# Substitutions in a nanobody designed against a bacterial plasmid stabilization protein

Target, the plasmid stabilization protein: MTYQLQFTDIALANLKKYPVKDQSLILGKTEQLADQPLQKSNVKRLVDFDVSYRLRAGNYRIFFERDDTLKIIDIIDILPRDRAYQRNR

Starting nanobody: QVQLQESGGGLVQSGGSLRLSCAASRNISSLSATGWYRQAPGNQRELVASIWSFGIELYVDSVKGRFTISRDIAENTVYLQMNSLNPEDTAVYYCKGEKYYGDGVDEYWGKGTQVTVSS

The predicted pose of the binder on its target:
Amino acid sequence: MTYQLQFTDIALANLKKYPVKDQSLILGKTEQLADQPLQKSNVKRLVDFDVSYRLRAGNYRIFFERDDTLKIIDIIDILPRDRAYQRNR
Amino acid sequence: QVQLQESGGGLVQSGGSLRLSCAASRNISSLSATGWYRQAPGNQRELVASIWSFGIELYVDSVKGRFTISRDIAENTVYLQMNSLNPEDTAVYYCKGEKYYGDGVDEYWGKGTQVTVSS
């Protein structure tokens, strides 16, 4: 059951700042997420945060929303691990 | 299974251009990513450019502005337009396809095509 991926402008802009090897890793993880979005051990539901989910990708965190009716994964932002949770605190 | 076959390599003078093609045996829109890697003698195979199913293109810094990846879904073909070539671009160029799953990835490789850039 494959979901459609989409990326916010902010997520794309941040992605392009990272080394190309990391961009490949991140994009691969988003494809895996879209293939099986409901059973990912590296996914965490966030509480008291402005984005519902995060996915681990090496030293990065991928923040996303999921619409199970439309089968959409919306990639909201992509940040390094050490800066990932500061955006909304 | 996806079979990939490269073409378009050859000998070209510094400053010249080549267009590489990678024909796929199956619908390339079913792949997560397709791309080009290269390997010069004594070096590891390295990413050159890739294009992802949602339209994002990646390029290694050394080829940005000179190389363009594209695909033609109707022809099941991925292209690499290589402009402003220099001798450091000399390598065997490989087409790669990737299909990501929830717990893994399948990789498909072509046999490679030689690109030689003379000074």
């Amino acid at each position: 059951m494959t979901y459609q991926l989409q990326f916010t402008d902010i997520a794309l802009a941040n992605l392009k700042k990272y080394p190309v090897k990391d961009q490949s890793l991140i994009l691969g993880k988003t494809e895996q997420l879209a293939d099986q979005p409901l059973q990912k051990s590296n996914v965490k539901r966030l509480v008291d945060f402005d984005v519902s989910y995060r996915l681990r990708a090496g030293n990065y965190r991928i923040f996303f929303e999921r619409d199970d009716t439309l089968k959409i994964i919306d990639i909201i932002d992509i940040l390094p691990r050490d800066r990932a949770y500061q955006r909304n605190r | 299974q996806v079979q990939l076959q490269e073409s378009g390599g050859g000998l070209v003078q510094s400053g010249g251009s080549l267009r590489l093609s990678c024909a796929a045996s199956r619908n390339i829109s079913s792949l997560s990513a397709t791309g080009w890697y290269r390997q010069a003698p004594g070096n590891q195979r390295e990413l050159v450019a890739s294009i992802w199913s949602f339209g994002i293109e990646l390029y290694v810094d050394s080829v940005k502005g000179r190389f363009t990846i594209s695909r033609d879904i109707a022809e099941n073909t991925v292209y690499l337009q290589m402009n402003s070539l220099n001798p450091e671009d000399t390598a065997v160029y490989y087409c790669k396809g990737e299909k990501y799953y929830g717990d893994g990835v399948d990789e498909y490789w072509g046999k490679g095509t030689q690109v030689t850039v003379s000074s």

The site comprised a hydrophobic patch (strand residues Leu5 and Phe7, helical Leu12 and Leu27), the helical surface from Val20 to Gly28, and a polar stretch from Glu31 to Lys40. The starting nanobody covered the patch with CDR2, met Glu31 with all three CDRs, and reached along the polar stretch with CDR3.

All structures and binding effects described here were predicted by computation, not measured. Numbering is sequential along each chain, and every substitution belongs to the nanobody.

## 1. G102K+D103N

The G102K+D103N mutant was predicted to engage the target about as strongly as the starting design. In CDR3, Lys102 kept the backbone hydrogen bond to target Asp35 and lost that to Lys40, while packing against and hydrogen bonding to Gln36. Asn103, like the aspartate, only grazed Gln32. The starting design remained the current lead.

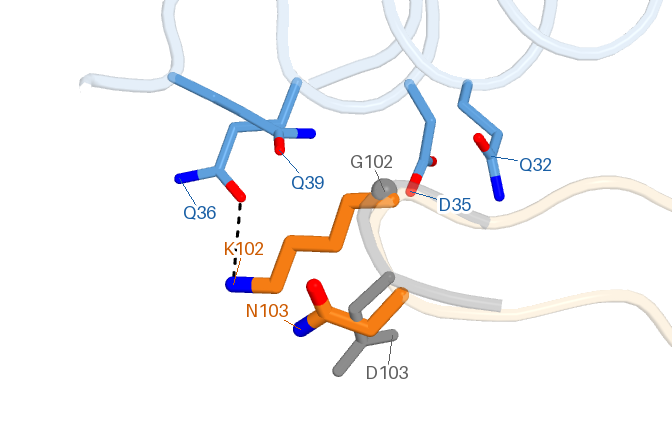
G102K+D103N beside target Gln32, Asp35, Gln36 and Gln39, with old side chains gray, new ones orange and target residues blue. Throughout, dashed lines are the polar contacts of just the one model drawn; some don't hold up in repeat predictions, and the text doesn't count them.

## 2. W52F+Y101G

Under W52F+Y101G, modelled binding was far worse. The smaller ring at CDR2 position 52 retained target Leu27 and Glu31 but lost Gly28, whose lack of a side chain leaves room for a broad indole. Gly101 lost the backbone hydrogen bond to Gln32, perhaps through added loop flexibility. Neither substitution was kept.

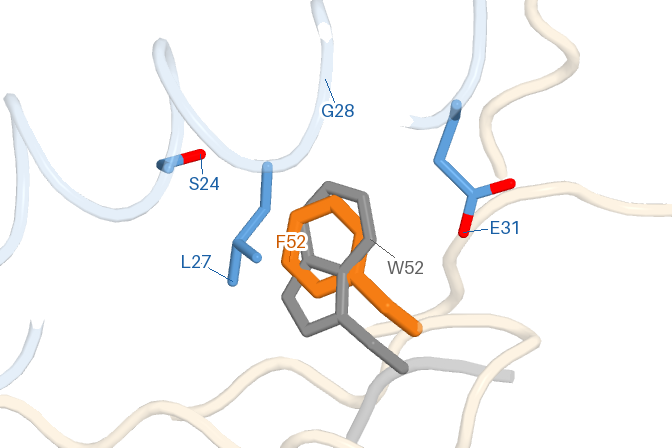
W52F beside target Ser24, Leu27, Gly28 and Glu31.

## 3. F54M+Y101R

F54M+Y101R improved predicted binding and became the current lead. The contacts did not explain the gain. Phe54 had packed against target Leu5, Phe7, Leu27 and Glu31, whereas Met54 retained only Phe7. Arg101 lay loosely near Gln32 and Asp35, without the tyrosine's backbone hydrogen bond. Its charge may have suited this acidic neighbourhood, but neither substitution was tested alone.

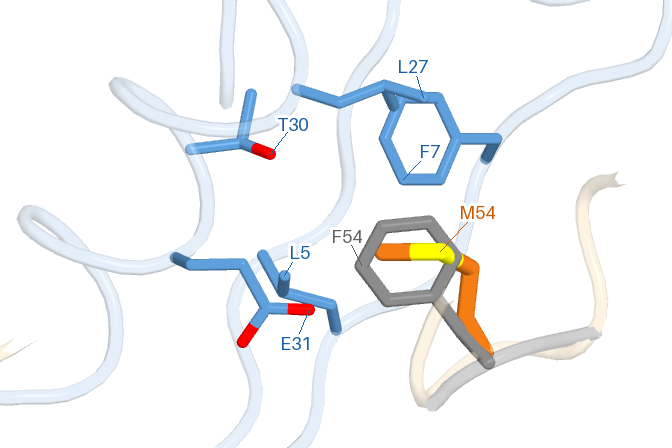
F54M beside target Leu5, Phe7, Leu27 and Glu31.

## 4. M54F+Y100T

The M54F+Y100T mutant was expected to bind far more weakly than the current lead. Phe54 recovered its packing on target Leu5, Leu27 and Glu31, while Thr100 in CDR3 kept Glu31 and Gln32 but lost the tyrosine's reach to Gly28. Broader coverage of the hydrophobic patch was therefore not enough, and the pair was discarded.

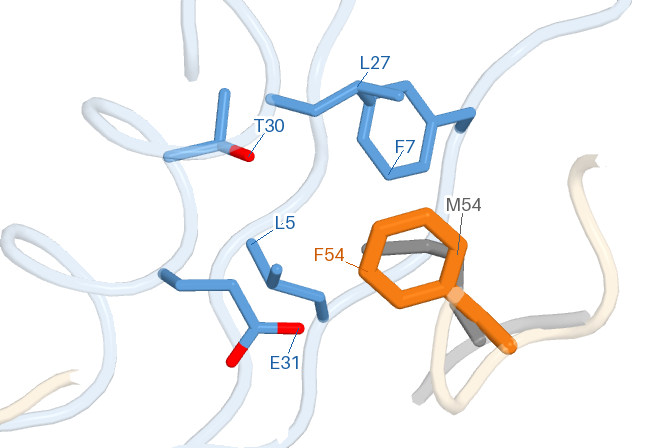
M54F beside target Leu5, Phe7, Leu27 and Glu31.

## 5. Y100N+G102V

For Y100N+G102V, the predicted effect on binding was positive. Val102 preserved the backbone hydrogen bond to target Asp35 and added packing against Gln36, Gln39 and Lys40, whose methylene groups can accommodate a small hydrophobe. Asn100 touched only Glu31, giving up Gly28 and Gln32. The new packing plausibly outweighed that loss, although the effects were not separated.

This mutant became the current lead. In its model, Met54 also reached target Leu5 and Leu27, and the Arg101 backbone bonded to Gln32.

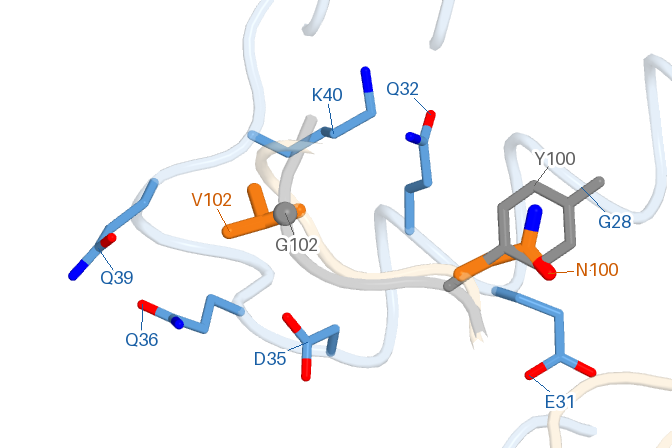
Y100N+G102V beside target Glu31, Gln32, Asp35, Gln36, Gln39 and Lys40.

## 6. S32E+L58Y

The calculations indicated that S32E+L58Y strongly disfavored complex formation. Ser32 in CDR1 had rested against target Glu31, and Leu58 in CDR2 against Gln23, Ser24 and Leu27. The mutant could not be placed reliably, so explanations remained tentative: Glu32 may have been repelled by Glu31, or tyrosine may have crowded the helix. The current lead stood.

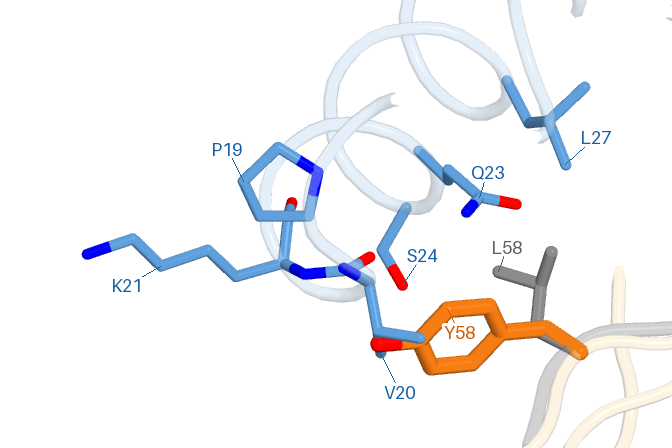
L58Y, overlaid on the earlier design's pose, beside target Val20, Gln23, Ser24 and Leu27.

## 7. S32H+S53L

The S32H+S53L mutant engaged the target far less strongly in the predictions and was set aside. His32 added a hydrogen bond to target Glu31, but Leu53 in CDR2, lacking a hydroxyl, lost the one made by serine. The backbone bonds from Arg101 to Gln32 and Val102 to Asp35 also disappeared, suggesting that bulk near Glu31 had displaced CDR3.

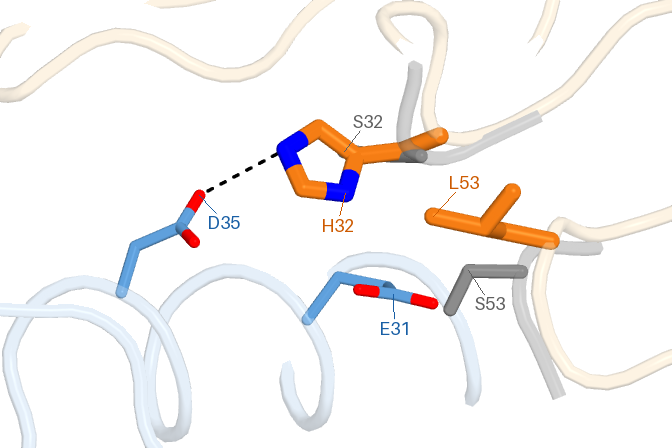
S32H+S53L beside target Glu31 and Asp35.

## 8. W52L+N100M

With W52L+N100M, computed binding was much poorer, and the pair was dropped. Trp52 had spanned target Leu27, Gly28 and Glu31, with Asn100 also against Glu31. No dependable binding arrangement emerged for the mutant. Leucine may have been too small to replace the indole, but Met100 could also have contributed.

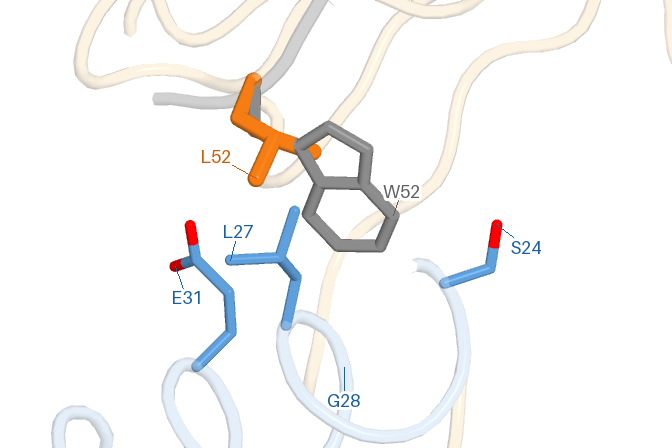
W52L, overlaid on the earlier design's pose, beside target Ser24, Leu27, Gly28 and Glu31.

## 9. S53T+I56E

S53T+I56E was judged a large setback for predicted binding and was not retained. Thr53 preserved the hydrogen bond to target Glu31. In CDR2, Glu56 formed a salt bridge with Lys16 and still touched Leu27, but lost the isoleucine's packing on Phe7 and Leu12. The ion pair probably could not compensate for placing a charge against the hydrophobic patch.

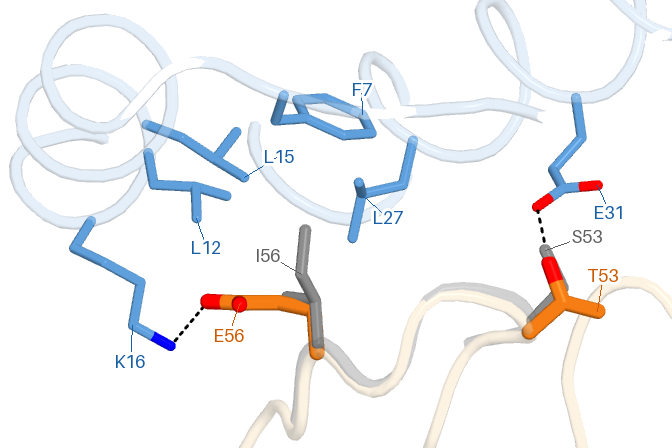
S53T+I56E beside target Phe7, Leu12, Lys16, Leu27 and Glu31.

## 10. S32F+S53N

The S32F+S53N mutant was expected to bind much less tightly than the current lead, which stayed in place. Phe32 packed on target Glu31 as serine had, but Asn53, although polar, lost the hydrogen bond to it. Asn100 gained a bond to the Glu31 backbone, while Arg101 and Val102 lost their backbone bonds, again suggesting a shifted CDR3.

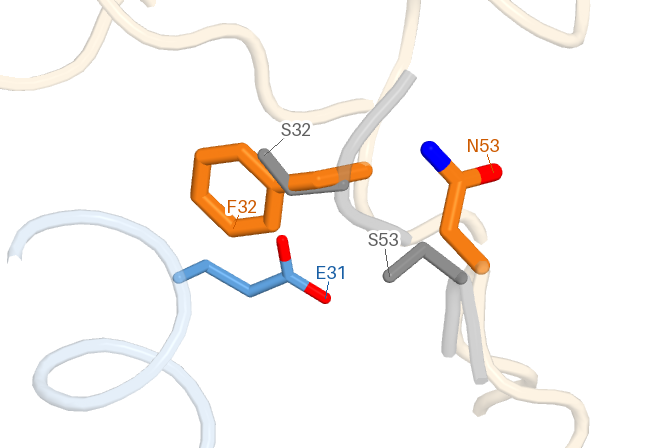
S32F+S53N beside target Glu31.

## 11. S32Y+S53N

The computed outlook for S32Y+S53N was strongly negative, and it was discarded. Tyr32 packed on target Glu31, while Asn53 made no stable contact. Arg101 and Val102 again lost their bonds to Gln32 and Asp35. The tyrosine hydroxyl offered no rescue, although the effect of a ring at 32 could not be separated from that of losing Ser53.

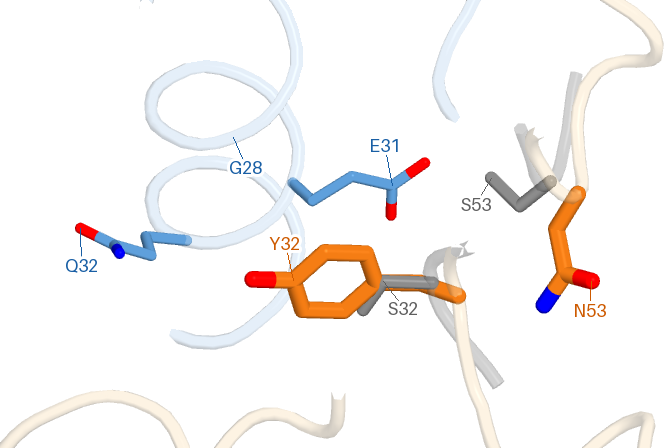
S32Y+S53N beside target Gly28, Glu31 and Gln32.

## 12. W52R+M54Q

In the calculations, W52R+M54Q weighed heavily against complex formation and was not adopted. Arg52 kept target Leu27 and formed a salt bridge with Glu31, but lost Gly28, and Ser53 no longer bonded to Glu31. Gln54 retained Phe7 but lost Leu5 and Leu27, while Val102 lost Asp35 and Lys40. Polar side chains appeared to be poor replacements for this hydrophobic packing.

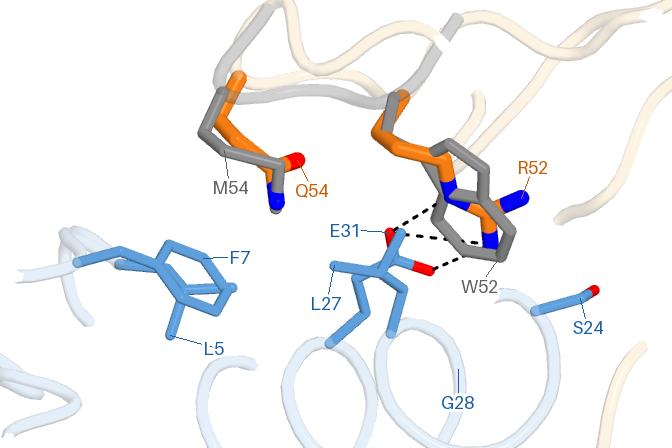
W52R+M54Q beside target Leu5, Phe7, Leu27, Gly28 and Glu31.

## 13. L58M+N100T

The L58M+N100T mutant was predicted to engage the target far less strongly than the current lead, and was dropped. Met58 added target Val20 to the leucine's contacts, and Thr100 added Gln32. Val102 gained a backbone bond to Gln32 but stopped packing on Lys40. These modest changes did not account for so large a decline, though Thr100 had also appeared in the unfavorable mutant 4.

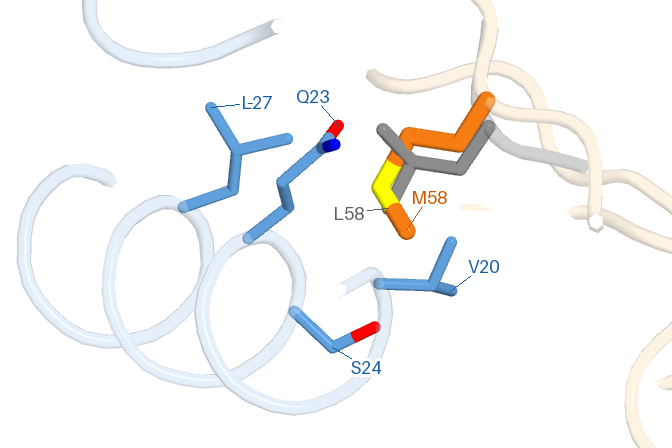
L58M beside target Val20, Gln23, Ser24 and Leu27.

## 14. R101T+V105F

Under R101T+V105F, modelled binding fell sharply, leaving the current lead unchanged. Thr101 lost the backbone bond to target Gln32 and found no stable partner, while Phe105 in CDR3, like valine, only brushed Gln32. Val102 lost Asp35, Gln36 and Gln39, suggesting that Arg101 had helped to position its neighbour.

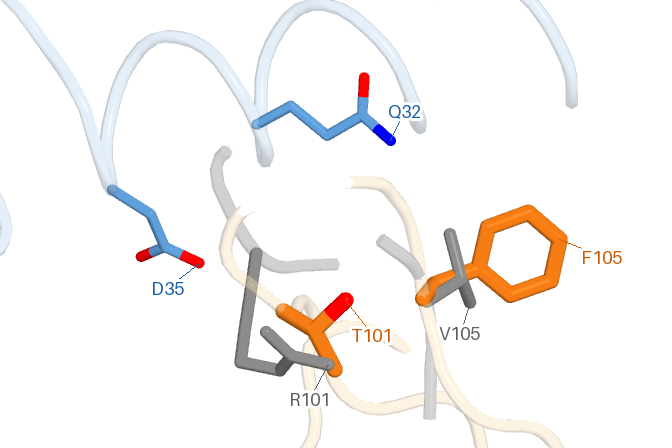
R101T+V105F beside target Gln32 and Asp35.

## 15. M54V+R101S

M54V+R101S was a major loss for predicted binding and was not kept. The shorter Val54 reached target Phe7 but not Leu5 or Leu27. Ser101 lost the bond to Gln32, and Val102 lost Asp35 and Gln36. Either reduced hydrophobic reach or a loosened CDR3 could have been responsible.

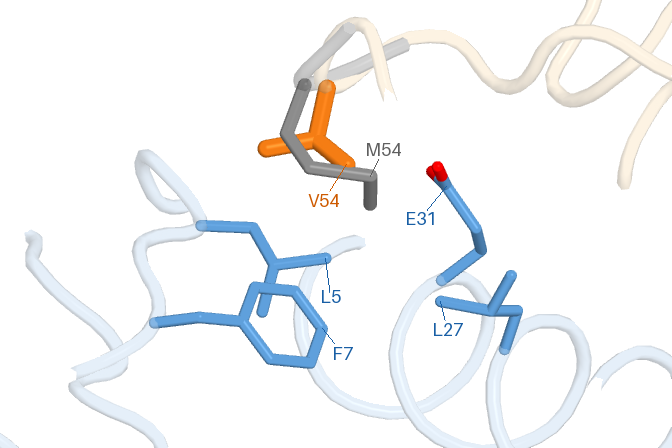
M54V beside target Leu5, Phe7, Leu27 and Glu31.

## 16. W52F+R101I

The W52F+R101I mutant was expected to bind far more weakly than the current lead, and was set aside. Phe52 kept target Leu27 but lost Gly28 and Glu31, and Ile56 lost Leu12. Ile101 merely skimmed Gln36, and the backbone bonds to Gln32 and Asp35 vanished. As with threonine and serine, replacing Arg101 coincided with Val102 losing its anchor.

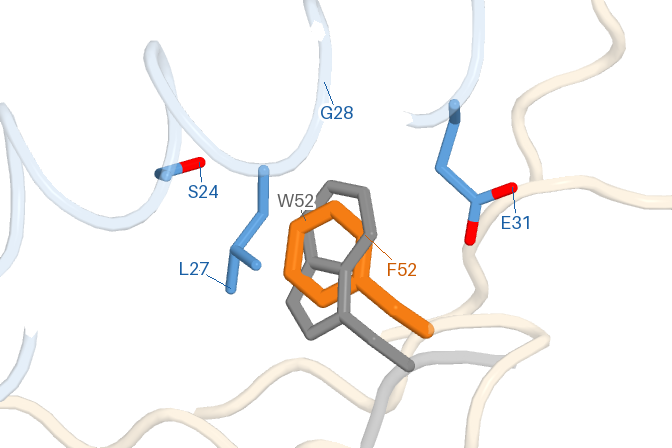
W52F beside target Ser24, Leu27, Gly28 and Glu31.

## The final design and the requirements of the site

The best design was mutant 5, carrying F54M+Y100N+Y101R+G102V. It was predicted to bind better than the starting nanobody, through a confidently modelled interface.

Final nanobody: QVQLQESGGGLVQSGGSLRLSCAASRNISSLSATGWYRQAPGNQRELVASIWSMGIELYVDSVKGRFTISRDIAENTVYLQMNSLNPEDTAVYYCKGEKNRVDGVDEYWGKGTQVTVSS

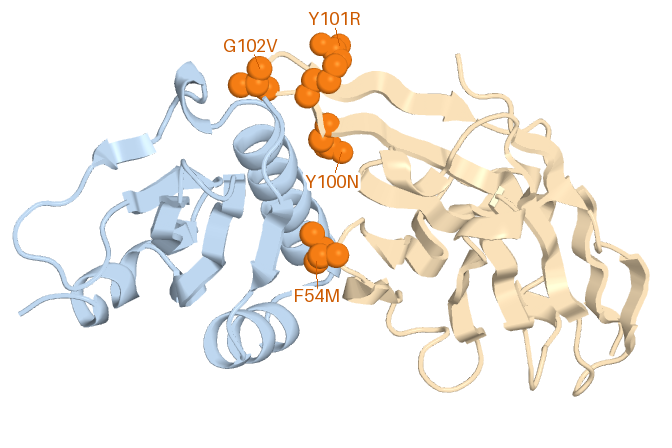
The final complex, with the target pale blue, the nanobody pale orange and side chains differing from the start as orange spheres.

Because substitutions came in pairs, preferences at single positions remained inferences. In CDR2, the predictions favored hydrophobic coverage: broad Trp52 over target Leu27 and Gly28, flexible Met54 against Leu5 and Phe7, Ile56 against Phe7 and Leu12, and Leu58 along the helix at Gln23 and Ser24. Around target Glu31, they favored small polar side chains, with nanobody Ser32 and Asn100 packing against it and Ser53 donating a hydrogen bond. In CDR3, they favored Arg101 and Val102, with backbone bonds to target Gln32 and Asp35 and the valine packed against Gln36, Gln39 and Lys40.

The predictions argued against replacing Trp52, enlarging the serines beside target Glu31, placing threonine at 100, or exchanging Arg101 for a shorter, uncharged residue. They also disfavored trading hydrophobic packing in CDR2 for polar contacts, even where a salt bridge resulted.